# Reading a minibinder interface, mutation by mutation

The target is the small subunit of exodeoxyribonuclease 7 from Betaproteobacteria.

Target sequence: MSPSKSIKTQTSAANTATNQPSYELSVQELEKLIGDMESGKLSLEETLIAYQRGTELIKKCQVLLEQVEQQIRIFEAE

Starting minibinder, 73 residues: QTLLELEEEELGLITGLARDAEANPTEDSPRINAEIKRMQIARFKKFSRMLANERRKYMGRARSSGFADYAAQ

A model of the two together, with the target as the first chain:
């Protein structure tokens, strides 16, 4: 009857520390975009769209890694 | 962060070069467009590898400090 309470507490800590599902999905999408761009089948406009999307994914991954570093730094300082 | 931030600025410049080449076509436009696309792909692959390396470094630091065990609770 209270599934969201337990998930929120554990998920928040684990997701903040590693954010593995969001990071892994973003890398998988980025690798797919790279493959699409290399295929030579995309138009110039489609390639530019994929590049812009991939740039957003890189920024997201960077933010997630910075969050992990900050959590480790806080943990090490106790 | 600083390194990825600088690389991010280069990505924006490459995107701008692609738009400028398309807006101002010349007899060399097909060759220039192909070169810009190759630059875009190469930069993406470089950034993907850099992200994986940084993730590996932070995961190793988390294991050494015990943070990964704490966060898994």
């Amino acid at each position: 009857m209270s599934p969201s309470k337990s998930i929120k507490t554990q998920t928040s800590a684990a997701n903040t520390a590693t954010n593995q599902p969001s990071y892994e999905l973003s890398v998988q999408e980025l690798e797919k975009l790279i493959g699409d761009m290399e295929s030579g089948k995309l138009s110039l406009e489609e390639t530019l769209i994929a590049y812009q999307r991939g740039t957003e994914l890189i920024k997201k991954c960077q933010v997630l890694l910075e969050q992990v570093e900050q959590q480790i730094r806080i943990f090490e300082a106790e | 962060q600083t390194l990825l931030e600088l690389e991010e600025e280069e990505l924006g410049l490459i995107t701008g070069l692609a738009r400028d080449a398309e807006a101002n076509p010349t007899e060399d436009s097909p060759r220039i467009n192909a070169e810009i696309k190759r630059m875009q792909i190469a930069r993406f692959k470089k950034f993907s590898r850099m992200l994986a390396n940084e993730r590996r470094k932070y995961m190793g630091r988390a294991r050494s400090s015990g943070f990964a065990d704490y966060a898994a609770q």

The site is almost entirely helical. Target residues L30, I34, M37, Y51, G54 and I58 form a hydrophobic patch, flanked by L44 and L48 on one side and by L65, I72 and F75 on the other. The binder lays its second helix along this surface, with its first and third helices adding contacts. Salt bridges join binder E8, K45, R55 and R61 to target K59, E38, E24 and E76, respectively.

All structures and outcomes here come from comparing computed models of the interface, and none is measured. Each candidate is made from the running best, which at first is the starting design.

## 1. E8K and R61K

The candidate carrying E8K and R61K ranks worse than the starting design. Binder E8 and R61 each form a salt bridge beforehand, and afterward the binder cannot be placed reliably. A lysine facing target K59 suggests charge repulsion, though the shorter reach of binder K61 toward target E76 may also matter.

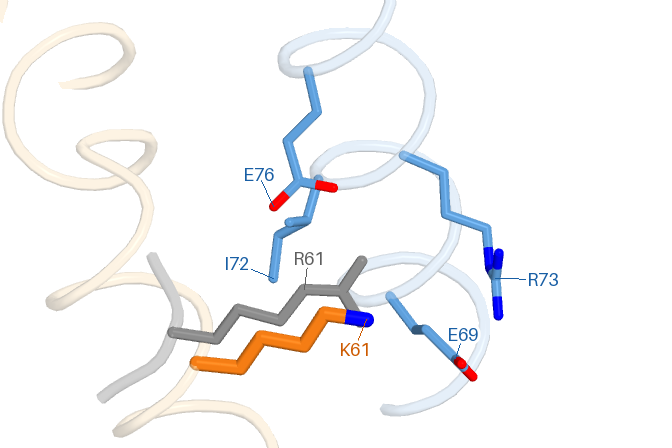
R61K near target E69, I72, R73 and E76, with the old side chain gray, the new one orange and target residues blue. The close-ups each come from a single predicted structure, whose polar contacts are dashed; the text counts only contacts that most of the models share.

## 2. R55E and F67H

With R55E and F67H, predicted binding is reduced. Binder R55 lies against target Y23 and L65 and pairs with E24, while binder F67 meets target Q71, I72 and F75. The candidate has no dependable pose, and either the reversed charge or the more polar ring could be responsible.

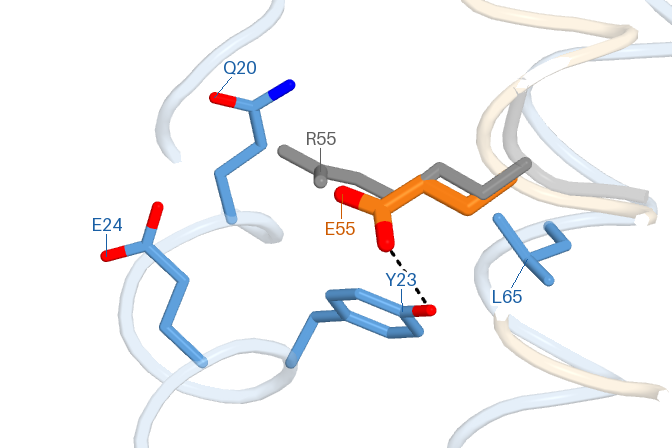
R55E beside target Q20, Y23, E24 and L65.

## 3. T15I and F44N

T15I with F44N scores below the starting design. Binder T15 touches target L48, and binder F44 spans the hydrophobic patch. A small, polar asparagine is plausibly a poor replacement for that ring, but the new placement is uncertain and the two effects cannot be separated.

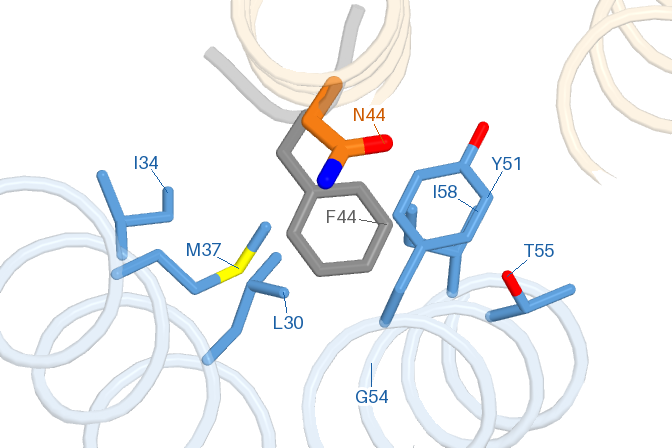
F44N, overlaid on the earlier pose, among target L30, I34, M37, Y51 and I58.

## 4. L11S and S48E

Predicted binding is improved by L11S and S48E. In the first helix, binder S11 trades leucine's contacts with target Y51 and T55 for a hydrogen bond to T55. In the second, binder S48 only grazes target L30, whereas the longer glutamate rests against L30 and E31. Binder L4 and E7 also gain contact with target K59.

These gains seem to outweigh the like charges of binder E48 and target E31. Both mutations enter the running best.

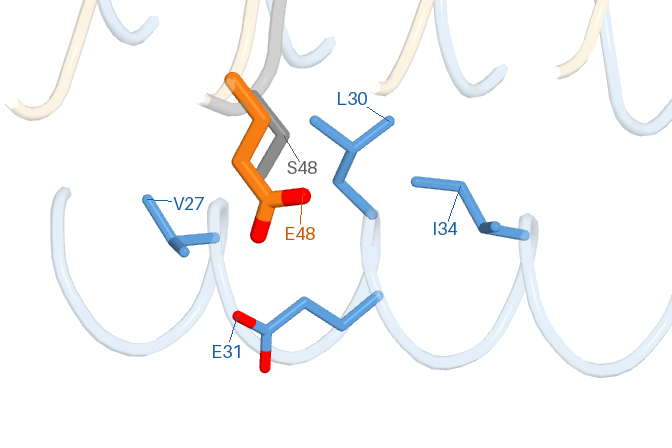
S48E beside target V27, L30, E31 and I34.

## 5. Q40M and R55E

Q40M and R55E leave predicted binding essentially unchanged. Binder M40 keeps glutamine's contact with target Y51 and exchanges target M37 for T47 and L48. Binder E55 loses the links to target Q20 and E24 but still lies against Y23 and L65, now hydrogen bonding to Y23. A gain may offset a loss, or both may be neutral. Neither mutation is kept.

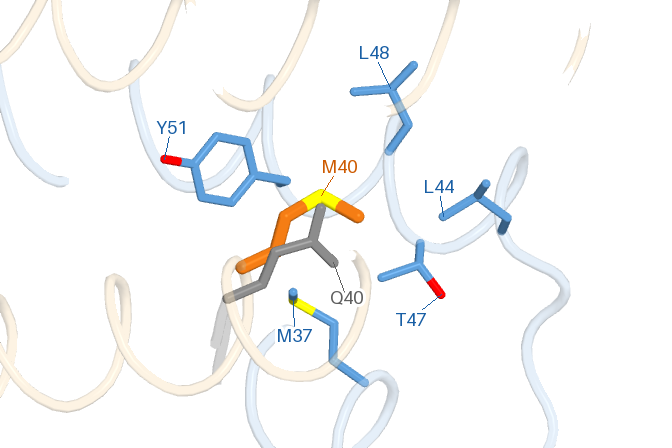
Q40M among target M37, L44, T47, L48 and Y51.

## 6. N33V

N33V alone is inferior by the score. Both side chains touch target L44. Elsewhere, binder K37 gains a hydrogen bond to the backbone of target L42, and binder E7 loses contact with target K59. These shifts do not clearly explain the result.

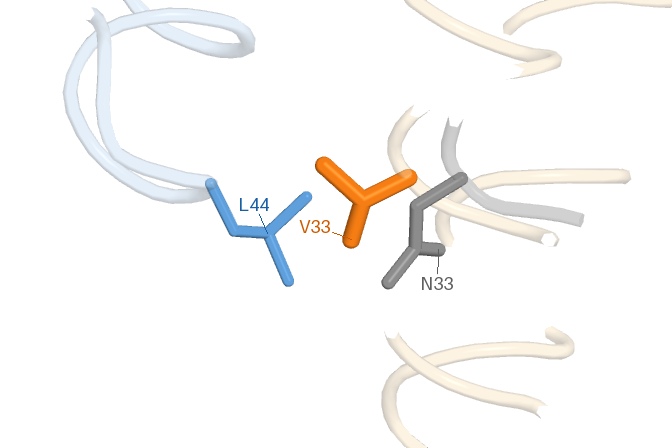
N33V next to target L44.

## 7. I41M and F44Y

Combining I41M with F44Y sends computed binding sharply down. Binder I41 ordinarily touches target M37 and E38, a helical turn from binder F44, but this candidate finds no convincing position. Tyrosine's hydroxyl may be costly to bury in the hydrophobic patch, and the longer methionine could add crowding.

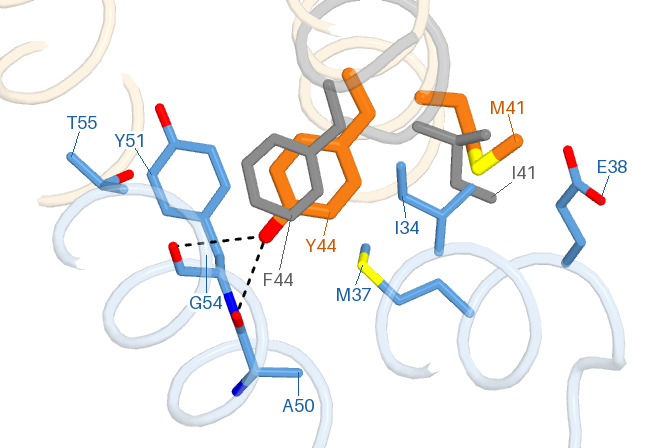
F44Y and I41M near target I34, M37, E38, Y51 and G54.

## 8. F44I and D69N

The pair F44I and D69N ranks about level with the running best. Binder I44 retains target I34, Y51 and G54 while losing L30, M37 and I58. Binder position 69 makes no lasting contact in either form. The aromatic ring thus appears dispensable, perhaps because binder T15 and I36 gain contacts with target L48 and L44. The running best stays as it is.

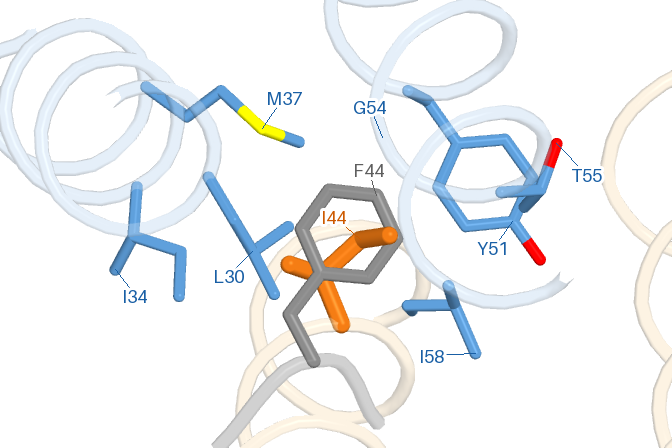
F44I among target L30, I34, M37, Y51, G54 and I58.

## 9. S65F

On its own, S65F reduces predicted binding. Near the end of the binder's second helix, serine touches target E76, whereas phenylalanine meets target F75 instead. Binder F67 also loses target Q71, so the added bulk may disturb the neighboring fit.

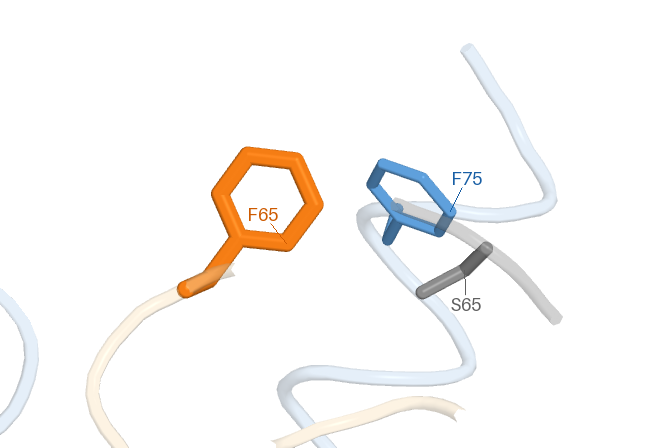
S65F beside target F75, with the old binder overlaid on the new pose.

## 10. F44V and F67W

With F44V and F67W, computed binding holds roughly steady. Binder V44 covers less of the patch, touching target L30, I34 and Y51, while binder W67 adds target V68 to phenylalanine's contacts. An aliphatic residue again seems tolerated at binder position 44, although tryptophan could be compensating. Neither mutation is carried forward.

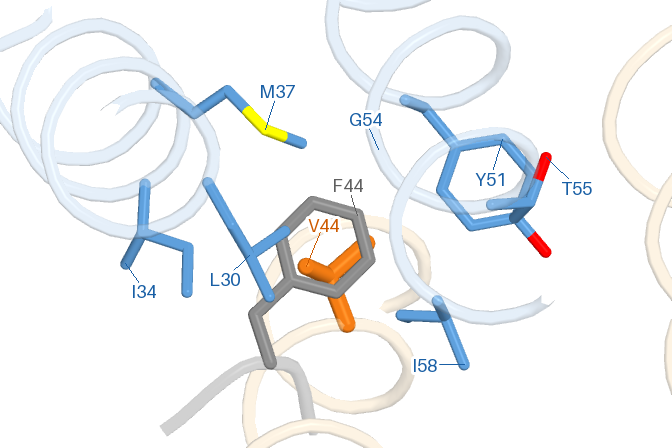
F44V among target L30, I34, M37, Y51 and I58.

## 11. G66L and A72T

G66L with A72T ranks far worse than the running best. Binder G66 sits in the loop before the third helix and just brushes target F75, while binder A72 has no consistent partner. No reliable pose emerges. Glycine allows backbone angles that other residues resist, so loop strain is a reasonable but unproven explanation.

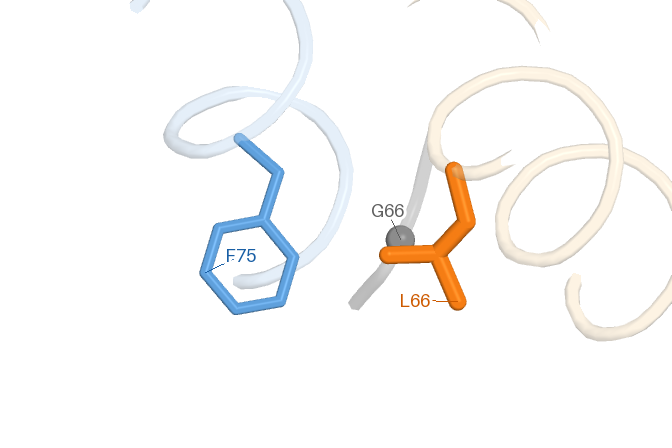
G66L near target F75.

## 12. R55L

The single mutation R55L greatly reduces predicted binding. Leucine cannot reproduce arginine's hydrogen bond to target Q20 or its salt bridge to target E24, and the binder's placement becomes uncertain. Candidate 5 holds level without those links, but it has Q40M and a glutamate that hydrogen bonds to target Y23. The inference is that this position needs polar bonding, though not necessarily a positive charge.

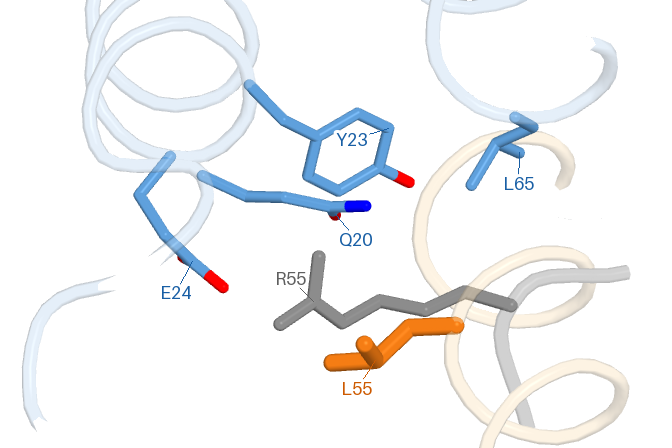
R55L, overlaid on the earlier pose, beside target Q20, Y23, E24 and L65.

## 13. E7L

E7L scores above the running best. In the binder's first helix, glutamate touches target I58 and K59, whereas leucine settles against T55 and I58. A nonpolar side chain probably suits this edge of the hydrophobic patch better. Binder I36 and the backbone of binder K37 also engage target Y51, and binder E54 hydrogen bonds to target Q62. E7L joins L11S and S48E in the running best.

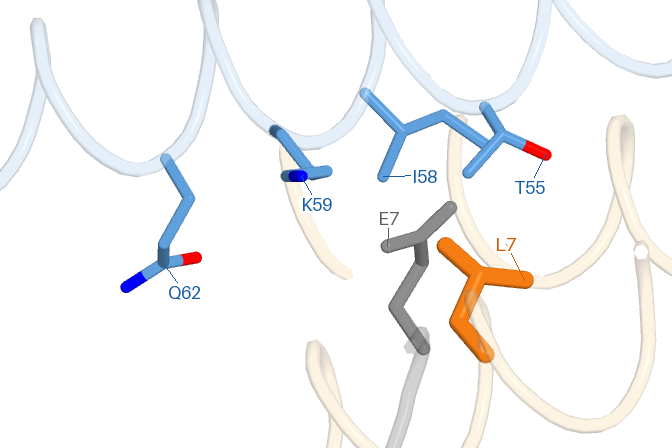
E7L beside target T55, I58, K59 and Q62.

## 14. G66F and Y70V

Together, G66F and Y70V are far inferior by the score. Binder Y70 rests on target F75 in the running best, and the candidate yields no trustworthy arrangement. Replacing the loop glycine again accompanies a large drop, but losing the tyrosine ring could contribute too.

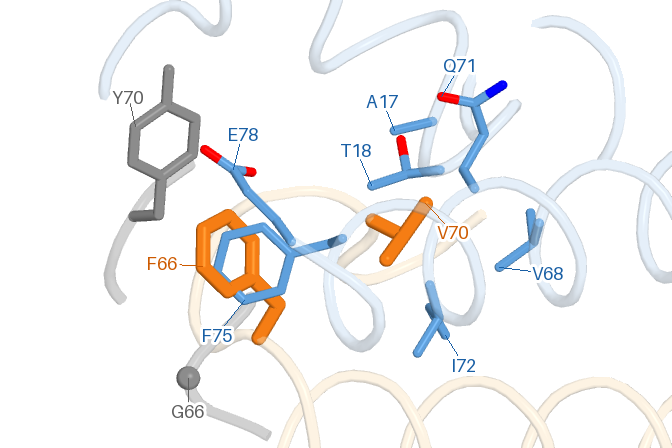
Y70V and G66F, overlaid on the earlier pose, near target V68, Q71, I72 and F75.

## 15. F47V and L51V

After F47V and L51V, computed binding goes down steeply. Binder F47 and L51 both cover target I58, and the leucine also reaches target C61, Q62 and L65. The new pose is unresolved. Valines may be too short to span this gap, and they also favor helices less than leucine does.

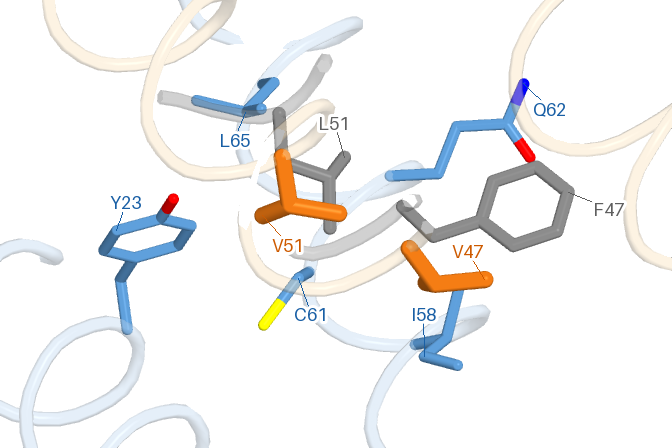
L51V and F47V near target Y23, I58, C61, Q62 and L65.

## 16. F44H and L51W

The candidate with F44H and L51W ranks worse. The binder adopts a different pose, in which its W51 occupies the hydrophobic patch and its H44 moves to target I58, C61, Q62 and L65. The patch may prefer tryptophan to the more polar histidine. Although the tryptophan makes extensive contacts, they belong to a rearranged interface that fares less well overall.

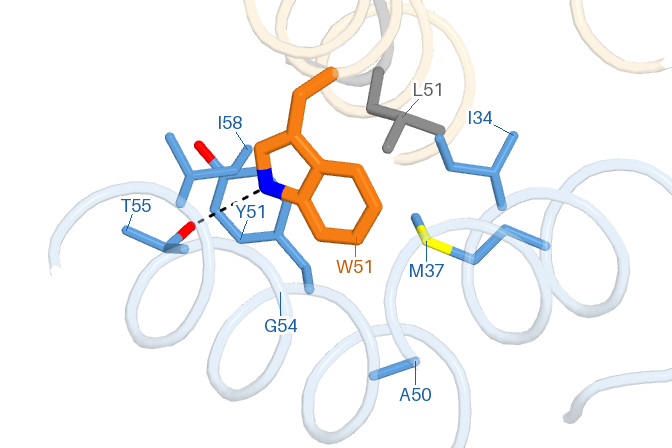
L51W among target I34, M37, Y51, T55 and I58, with the old binder overlaid on the new pose.

## 17. S65I and Y70F

S65I plus Y70F scores far below the running best. Binder position 65 leaves target E76 for I72 and F75, while binder position 70 shifts from target F75 to V68. As with S65F, a larger hydrophobic residue may unsettle this end of the interface, though the missing tyrosine hydroxyl cannot be discounted.

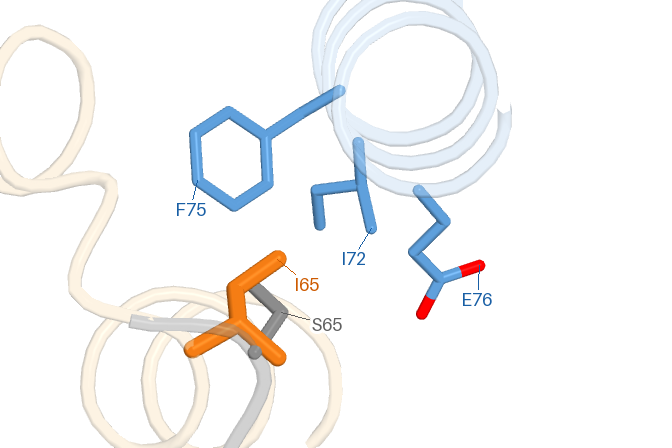
S65I beside target I72, F75 and E76.

## 18. Q40M and F44L

With Q40M and F44L, predicted binding is greatly improved. Where glutamine touches only target Y51, binder M40 also reaches target T47 and L48. Binder L44 keeps all of phenylalanine's partners except target I58. Binder A18 and I36 gain contact with target L44, and binder S11 hydrogen bonds to target Y51.

Leucine covers more of the patch than isoleucine or valine does, and methionine plausibly extends the nonpolar contact. Neither mutation is tested alone, so the credit belongs to the pair, and both are carried forward.

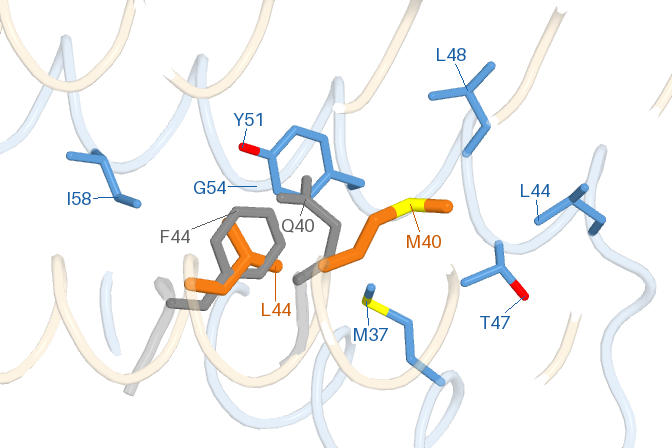
F44L and Q40M among target M37, L44, T47, L48, Y51 and G54.

## 19. E22L and R43S

E22L with R43S is superior by the score. Binder L22 keeps glutamate's contacts with target L44 and E45 while removing a negative charge beside E45. Binder R43 scarcely reaches target Y51, but serine sits against it and forms a hydrogen bond, as binder S11 loses its own bond to that tyrosine. Charge relief, the closer fit or both may account for the gain. Both mutations are kept.

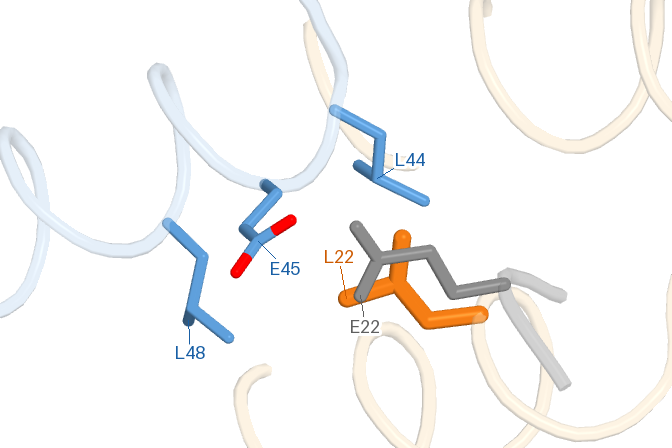
E22L beside target L44, E45 and L48.

## What the predictions favor

The overall best is candidate 19, which carries E7L, L11S, E22L, Q40M, R43S, F44L and S48E and ranks far better than the starting design.

Final sequence: QTLLELLEEESGLITGLARDALANPTEDSPRINAEIKRMMIASLKKFERMLANERRKYMGRARSSGFADYAAQ

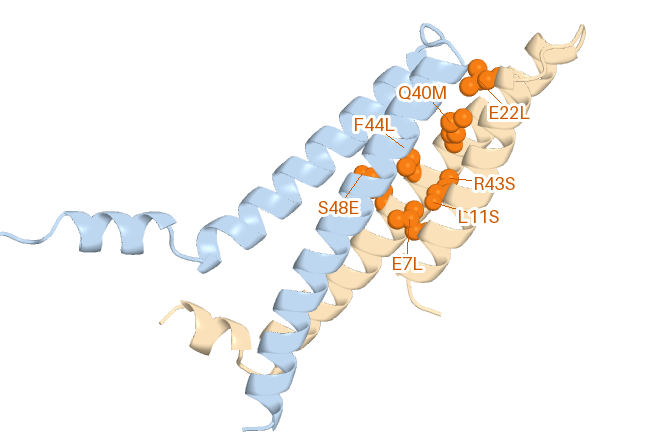
The whole final complex, with the target pale blue, the binder pale orange and side chains that differ from the start as orange spheres.

The predictions favor a hydrophobic stripe along the binder's second helix: methionine at 40 against target T47, L48 and Y51, leucine at 44 in the central patch, and binder F47 and L51 over target I58. Leucine at binder position 7 extends this surface and is the only improvement isolated by a single mutation.

Around the stripe, the favored design places serines at binder positions 11 and 43 beside target Y51, an uncharged residue at 22 beside target E45, and glutamate at 48 reaching target L30. It retains the starting salt bridges, with a side chain capable of hydrogen bonding at 55. Near target F75 and E76, it keeps the binder's small S65 and G66 and aromatic F67 and Y70.

The clearest things to avoid on the binder are leucine at 55, phenylalanine at 65 and valine at 33, each of which lowers predicted binding alone. With less certainty, the paired mutations argue against polar groups at 44, valines at 47 and 51, bulky replacements for G66, and a positive charge facing target K59.